User: This site mixes exposed hydrophobic side chains with acidic ones, so a binder has to cover the first without stranding the second away from water. What are the molecules?

Model: The target is a HicB family antitoxin from a type II toxin-antitoxin system of Hyphomicrobiales, and the binder is an antibody Fv. All structures here are modeled, so every effect on binding is a prediction, not a measurement.

User: Here are the sequences.

Target: MRHFLAILEDAGPNHAVGVWFPDVPGCFSAGDTFDEALVNAREALASHLALLRSEGAALPSPRTIEELKRDSEVAGELKDYIVAAVDYDEAAISEAAE

Starting Fv: VH: QVQLQESGPGLVKPSETLSLTCTVSGGVLQHILLYWGWIRQPPGKGLEWIGSIGHGGTTNYNPSLKSRVTISVDTSKNQFSLKMNSMTAADTAVYYCARELFQPVGKKRPIVAAWLDYWGQGTLVTVSS VL: QSALTQPPSVSGAPGQRVAISCTGSSANIGGGHFVHWYQQLPRTAPKLLIYGNRFRSSGVPDRFSGSQSGTSASLVITGLQPEDEADYFCQSYDDSDDMLVFGTGTKVTVL

Round one makes H:G106N and H:A113I in CDR-H3, numbering sequentially along each chain. H: and L: mark the heavy and light chains, and target residues have no prefix. What happens?

Model: Predicted affinity rises, and this becomes the current lead. H:G106 only grazes A30, whereas H:N106 makes a backbone hydrogen bond to N40. H:I113 keeps alanine's contact with F28 and extends to S29, plausibly covering more of that strand. H:H31 and H:Q103 lose hydrogen bonds to the target's backbone. This round cannot separate the two substitutions.

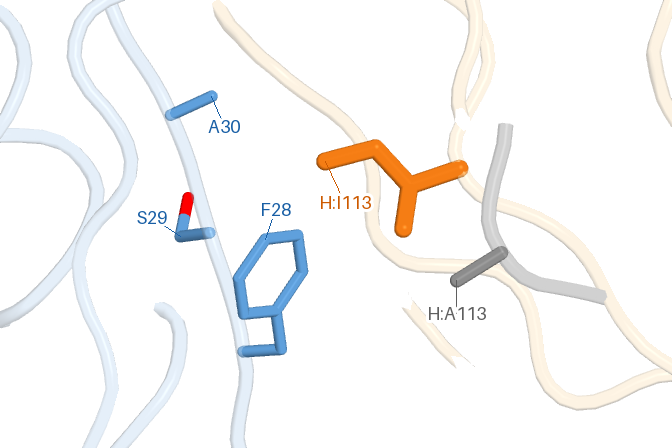
H:A113I beside F28, S29 and A30, with the old side chain gray, the new one orange and target residues blue. Each close-up shows one of several predicted models, with close polar atoms joined by dashes; the description keeps to bonds found in a majority of the models.

User: What about H:H31W in CDR-H1?

Model: It ranks far worse. Histidine rests against the helix at S47 and L51, and tryptophan adds A50 and A96. However, H:L33 loses H48 and H:N106 loses its bond to N40, suggesting that the bulky indole displaces other parts of the interface.

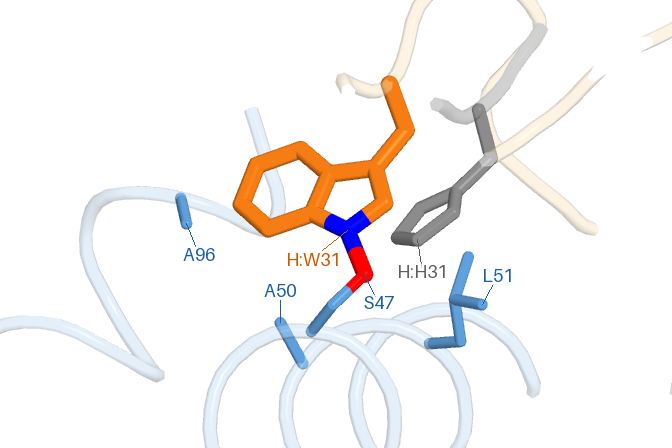
H:H31W with S47, A50, L51 and A96.

User: And H:L34R in CDR-H1, together with H:I113F?

Model: The pair is predicted to weaken binding greatly. The original residues lie against L51 and against F28 and S29, but the variant cannot be placed reliably, so its contacts are unknown. A charge beside L51 or an oversized ring beside F28 could be responsible.

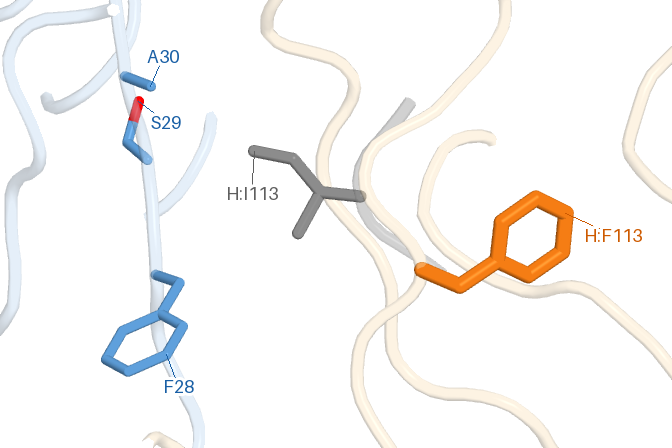
H:I113F with F28, S29 and A30.

User: How does H:N106D fare?

Model: Predicted affinity falls. The backbone bond to N40 disappears, and aspartate finds no lasting partner, although H:H31 and H:Q103 regain hydrogen bonds. With D32 and E36 near this loop, charge repulsion is a reasonable inference.

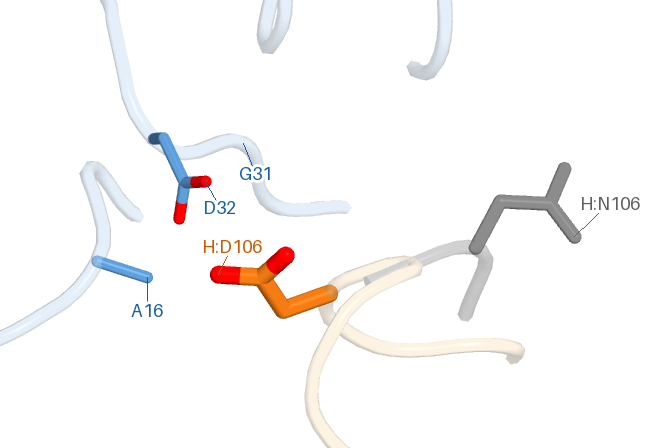
H:N106D with A16, G31 and D32, the old binder overlaid on the new pose.

User: Next is H:G26A in CDR-H1.

Model: The ranking is essentially unchanged, so the current lead stays. Glycine only brushes E55, and alanine makes no consistent contact, so the position seems peripheral.

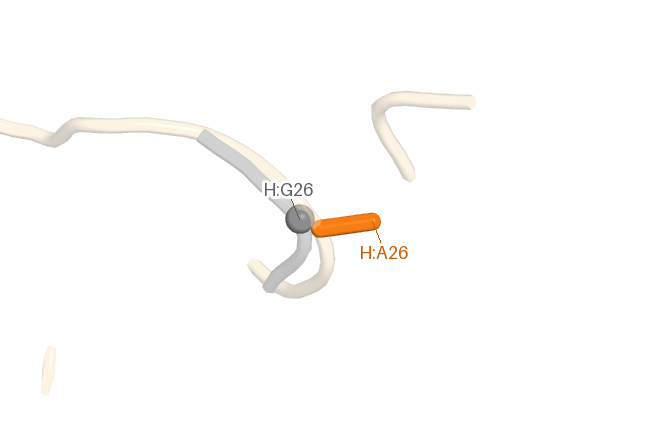
H:G26A, with no target residue close enough to draw.

User: What does H:N106T do?

Model: Predicted affinity holds about level, and asparagine stays. Threonine also hydrogen-bonds to N40, and it leans against E36. Taken with the aspartate result, this suggests that the position suits a neutral polar residue.

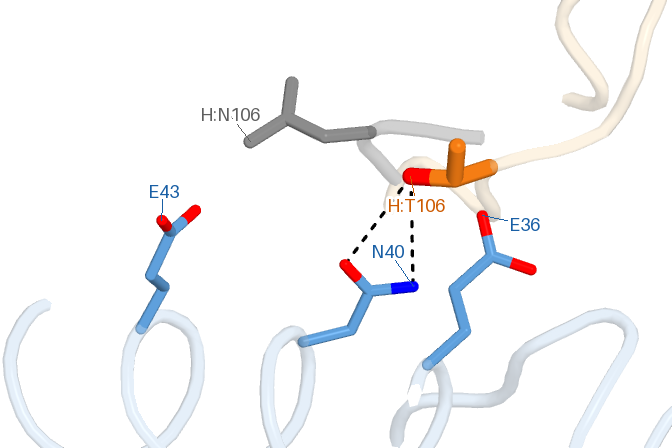
H:N106T with E36, N40 and E43.

User: And its neighbor, H:K107N?

Model: This is predicted to strengthen binding, and it joins the current lead. Lysine lies against G31 and D32, forming a salt bridge with the latter. Asparagine stays against D32 and hydrogen-bonds to it instead. An exposed salt bridge can be worth little, and a shorter side chain may cost less to hold still.

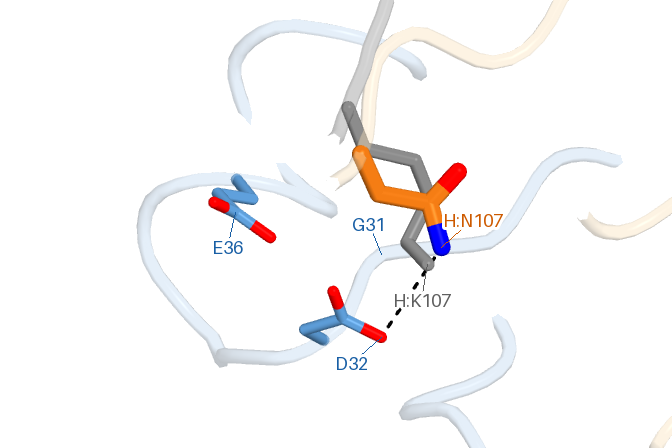
H:K107N with G31, D32 and E36.

User: Now H:L34D with the framework substitution L:Y51K.

Model: Together they rank much worse. Beforehand, H:L34 meets L51, while L:Y51 covers G26 and F28 and hydrogen-bonds to the G26 backbone. Afterward, no dependable pose emerges. Both put charge against largely nonpolar surface, a likely cost, but neither can be blamed individually.

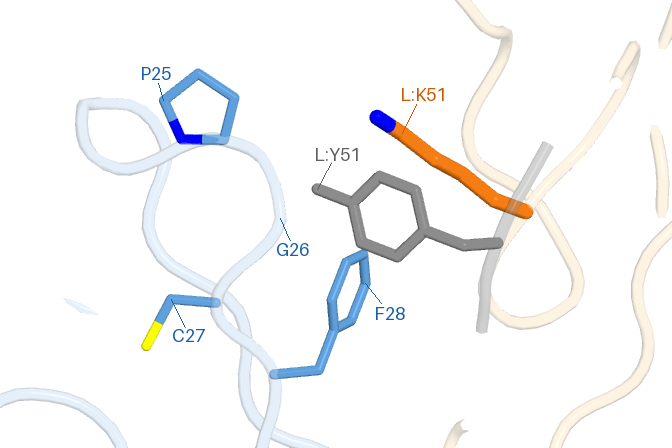
L:Y51K with P25, G26, C27 and F28.

User: What of H:V28A and H:H31F, both in CDR-H1?

Model: Predicted binding is much the same, and neither is kept. Alanine gives up valine's contact with S54, while phenylalanine retains histidine's contact with L51 and adds A50. A loss and a gain may cancel, or both may be minor. The site seems to accommodate this ring more readily than tryptophan, at least alongside H:A28.

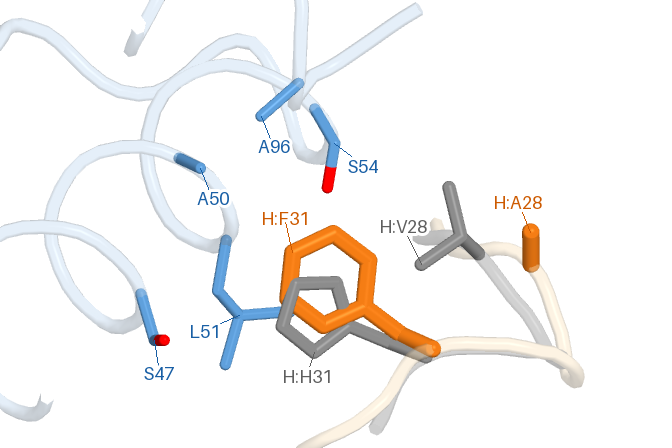
H:H31F and H:V28A with S47, A50, L51, S54 and A96.

User: How about H:D117Q, at the base of CDR-H3?

Model: It ranks better and is carried forward. Neither residue keeps a steady contact with the target. Elsewhere, H:V28 gains E55, while H:N107 and H:K108 lose contacts with D32, which does not explain the result. Removing negative charge may help against an acidic target, or the loop may settle differently.

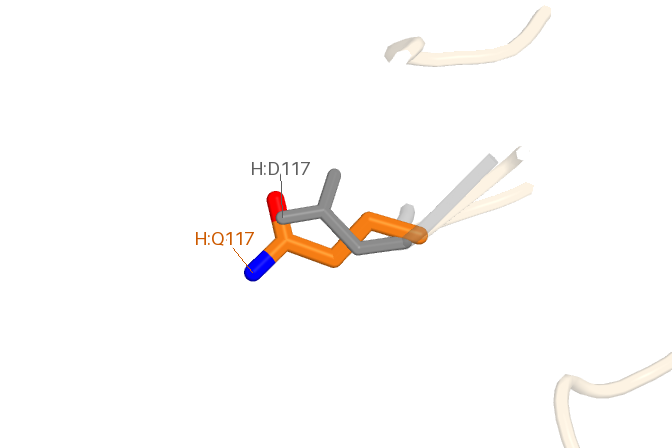
H:D117Q, with no target residue near enough to show.

User: Then H:L34V with H:R99W in CDR-H3?

Model: Predicted affinity falls sharply. Valine still reaches L51, as leucine does. Tryptophan also meets L51 but forfeits arginine's salt bridge with E55. H:V28 comes away from S54 and E55, and L:Q68 gains a hydrogen bond to H15. The lost charge pair is a plausible cause, though the valine's share is unknown.

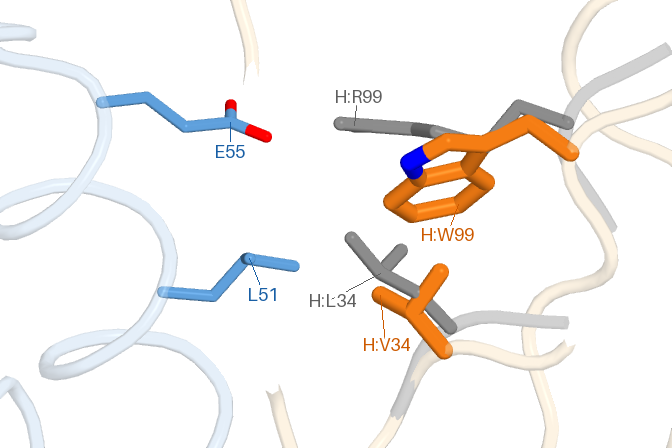
H:R99W and H:L34V with L51 and E55.

User: What follows from H:W115Y, also in CDR-H3?

Model: It is predicted to weaken binding substantially. Tryptophan sits against F28, whereas tyrosine loses that contact and merely skims G26. H:L33 and H:Q103 also slip from L51 and A44, and new hydrogen bonds elsewhere do not compensate. The broad indole probably covers F28 in a way that one ring cannot.

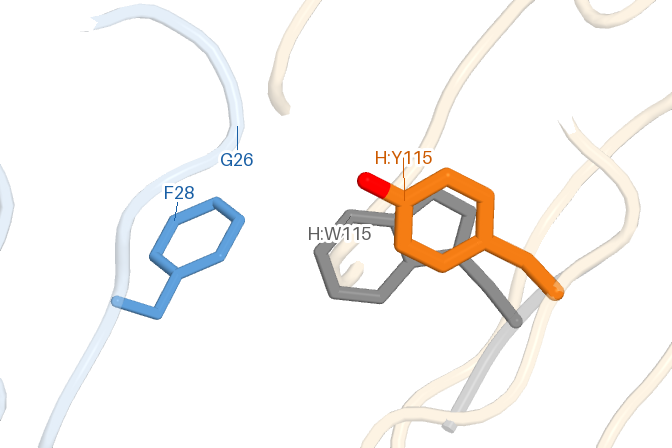
H:W115Y with G26 and F28.

User: And L:H36E in CDR-L1?

Model: That design ranks far worse. Histidine only just reaches F28, and glutamate makes no stable contact. The heavy chain's contacts shift too, with H:L33 leaving L51 and H:Q103 leaving A44. So light a contact hardly explains the drop, but a carboxylate at the edge of a hydrophobic cluster may be costly to bury.

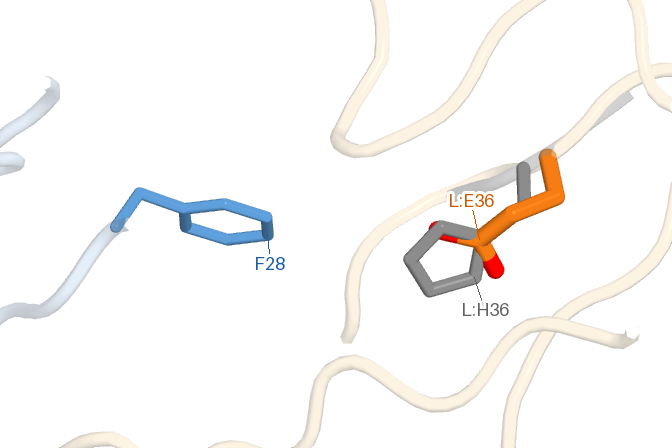
L:H36E with F28.

User: What does the reversion H:I113A show?

Model: Predicted affinity falls. Isoleucine spans F28 and S29, while alanine scarcely reaches F28. The H:N106 bond to N40 and the L:F34 contact with A30 also go, though H:H31 and H:Q103 gain bonds to the target's backbone. This isolates one substitution from round one and supports a benefit from isoleucine, probably through better filling.

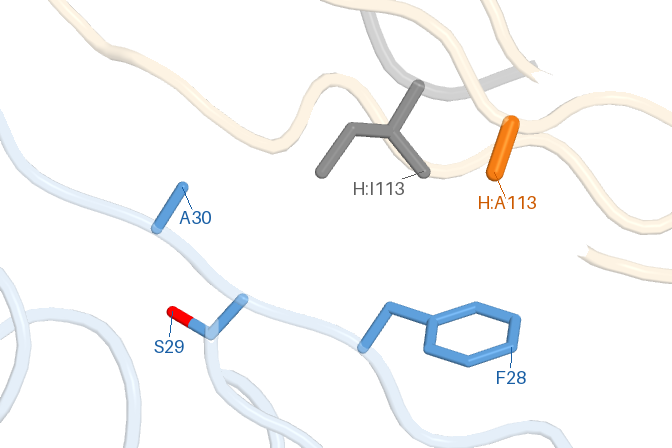
H:I113A with F28, S29 and A30.

User: What about H:Q103S in CDR-H3?

Model: It ranks worse. Glutamine touches A44 and hydrogen-bonds to H48, whereas serine bonds to the F28 backbone. H:P104 gains contacts, but H:W115 loses F28 and H:L33 loses L51. Serine seems too short to reach the helix, and the loop apparently rearranges.

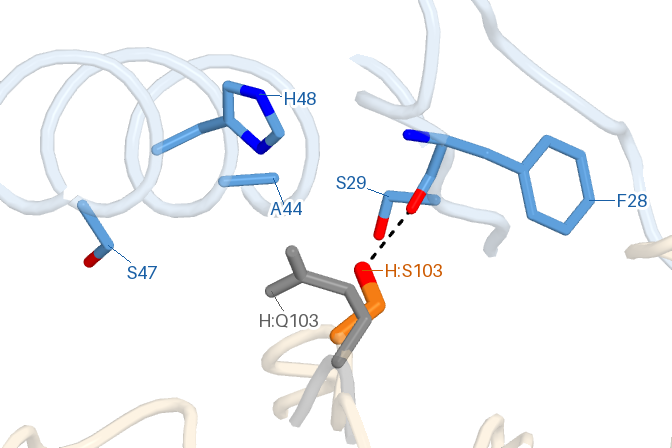
H:Q103S with F28, S29, A44, S47 and H48.

User: Which design comes out best?

Model: The lead from round ten, carrying H:G106N, H:K107N, H:A113I and H:D117Q. It ranks far better than the start, and its interface is modeled with confidence.

Final Fv: VH: QVQLQESGPGLVKPSETLSLTCTVSGGVLQHILLYWGWIRQPPGKGLEWIGSIGHGGTTNYNPSLKSRVTISVDTSKNQFSLKMNSMTAADTAVYYCARELFQPVNNKRPIVIAWLQYWGQGTLVTVSS VL: QSALTQPPSVSGAPGQRVAISCTGSSANIGGGHFVHWYQQLPRTAPKLLIYGNRFRSSGVPDRFSGSQSGTSASLVITGLQPEDEADYFCQSYDDSDDMLVFGTGTKVTVL

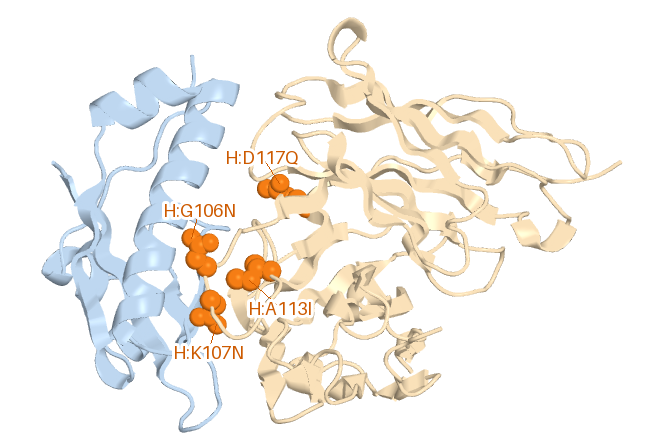
The final complex, with the target pale blue, the binder pale orange and side chains that differ from the start as orange spheres.

User: So what does this target want from a binder?

Model: The predictions favor close hydrophobic cover for F28, using tryptophan at H:115 and isoleucine at H:113, surrounded by L:F34, L:Y51 and L:F55. On the helix, H:L33 and H:L34 cover L51, and the long polar H:Q103 reaches H48.

Toward N40 and D32, they favor neutral hydrogen bonders: asparagine or threonine at H:106 and asparagine at H:107. Glutamine is preferred over aspartate at H:117. Arginines pair with the outlying acids, H:R99 with E55, H:R109 with D32, L:R54 with E9 and E77, and L:R56 with E73, although none is tested alone.

They disfavor acids at H:106 and L:36, tryptophan at H:31, and smaller side chains at H:103, H:113 and H:115. On the weaker evidence of paired substitutions, they also argue against placing charges on L51 or F28.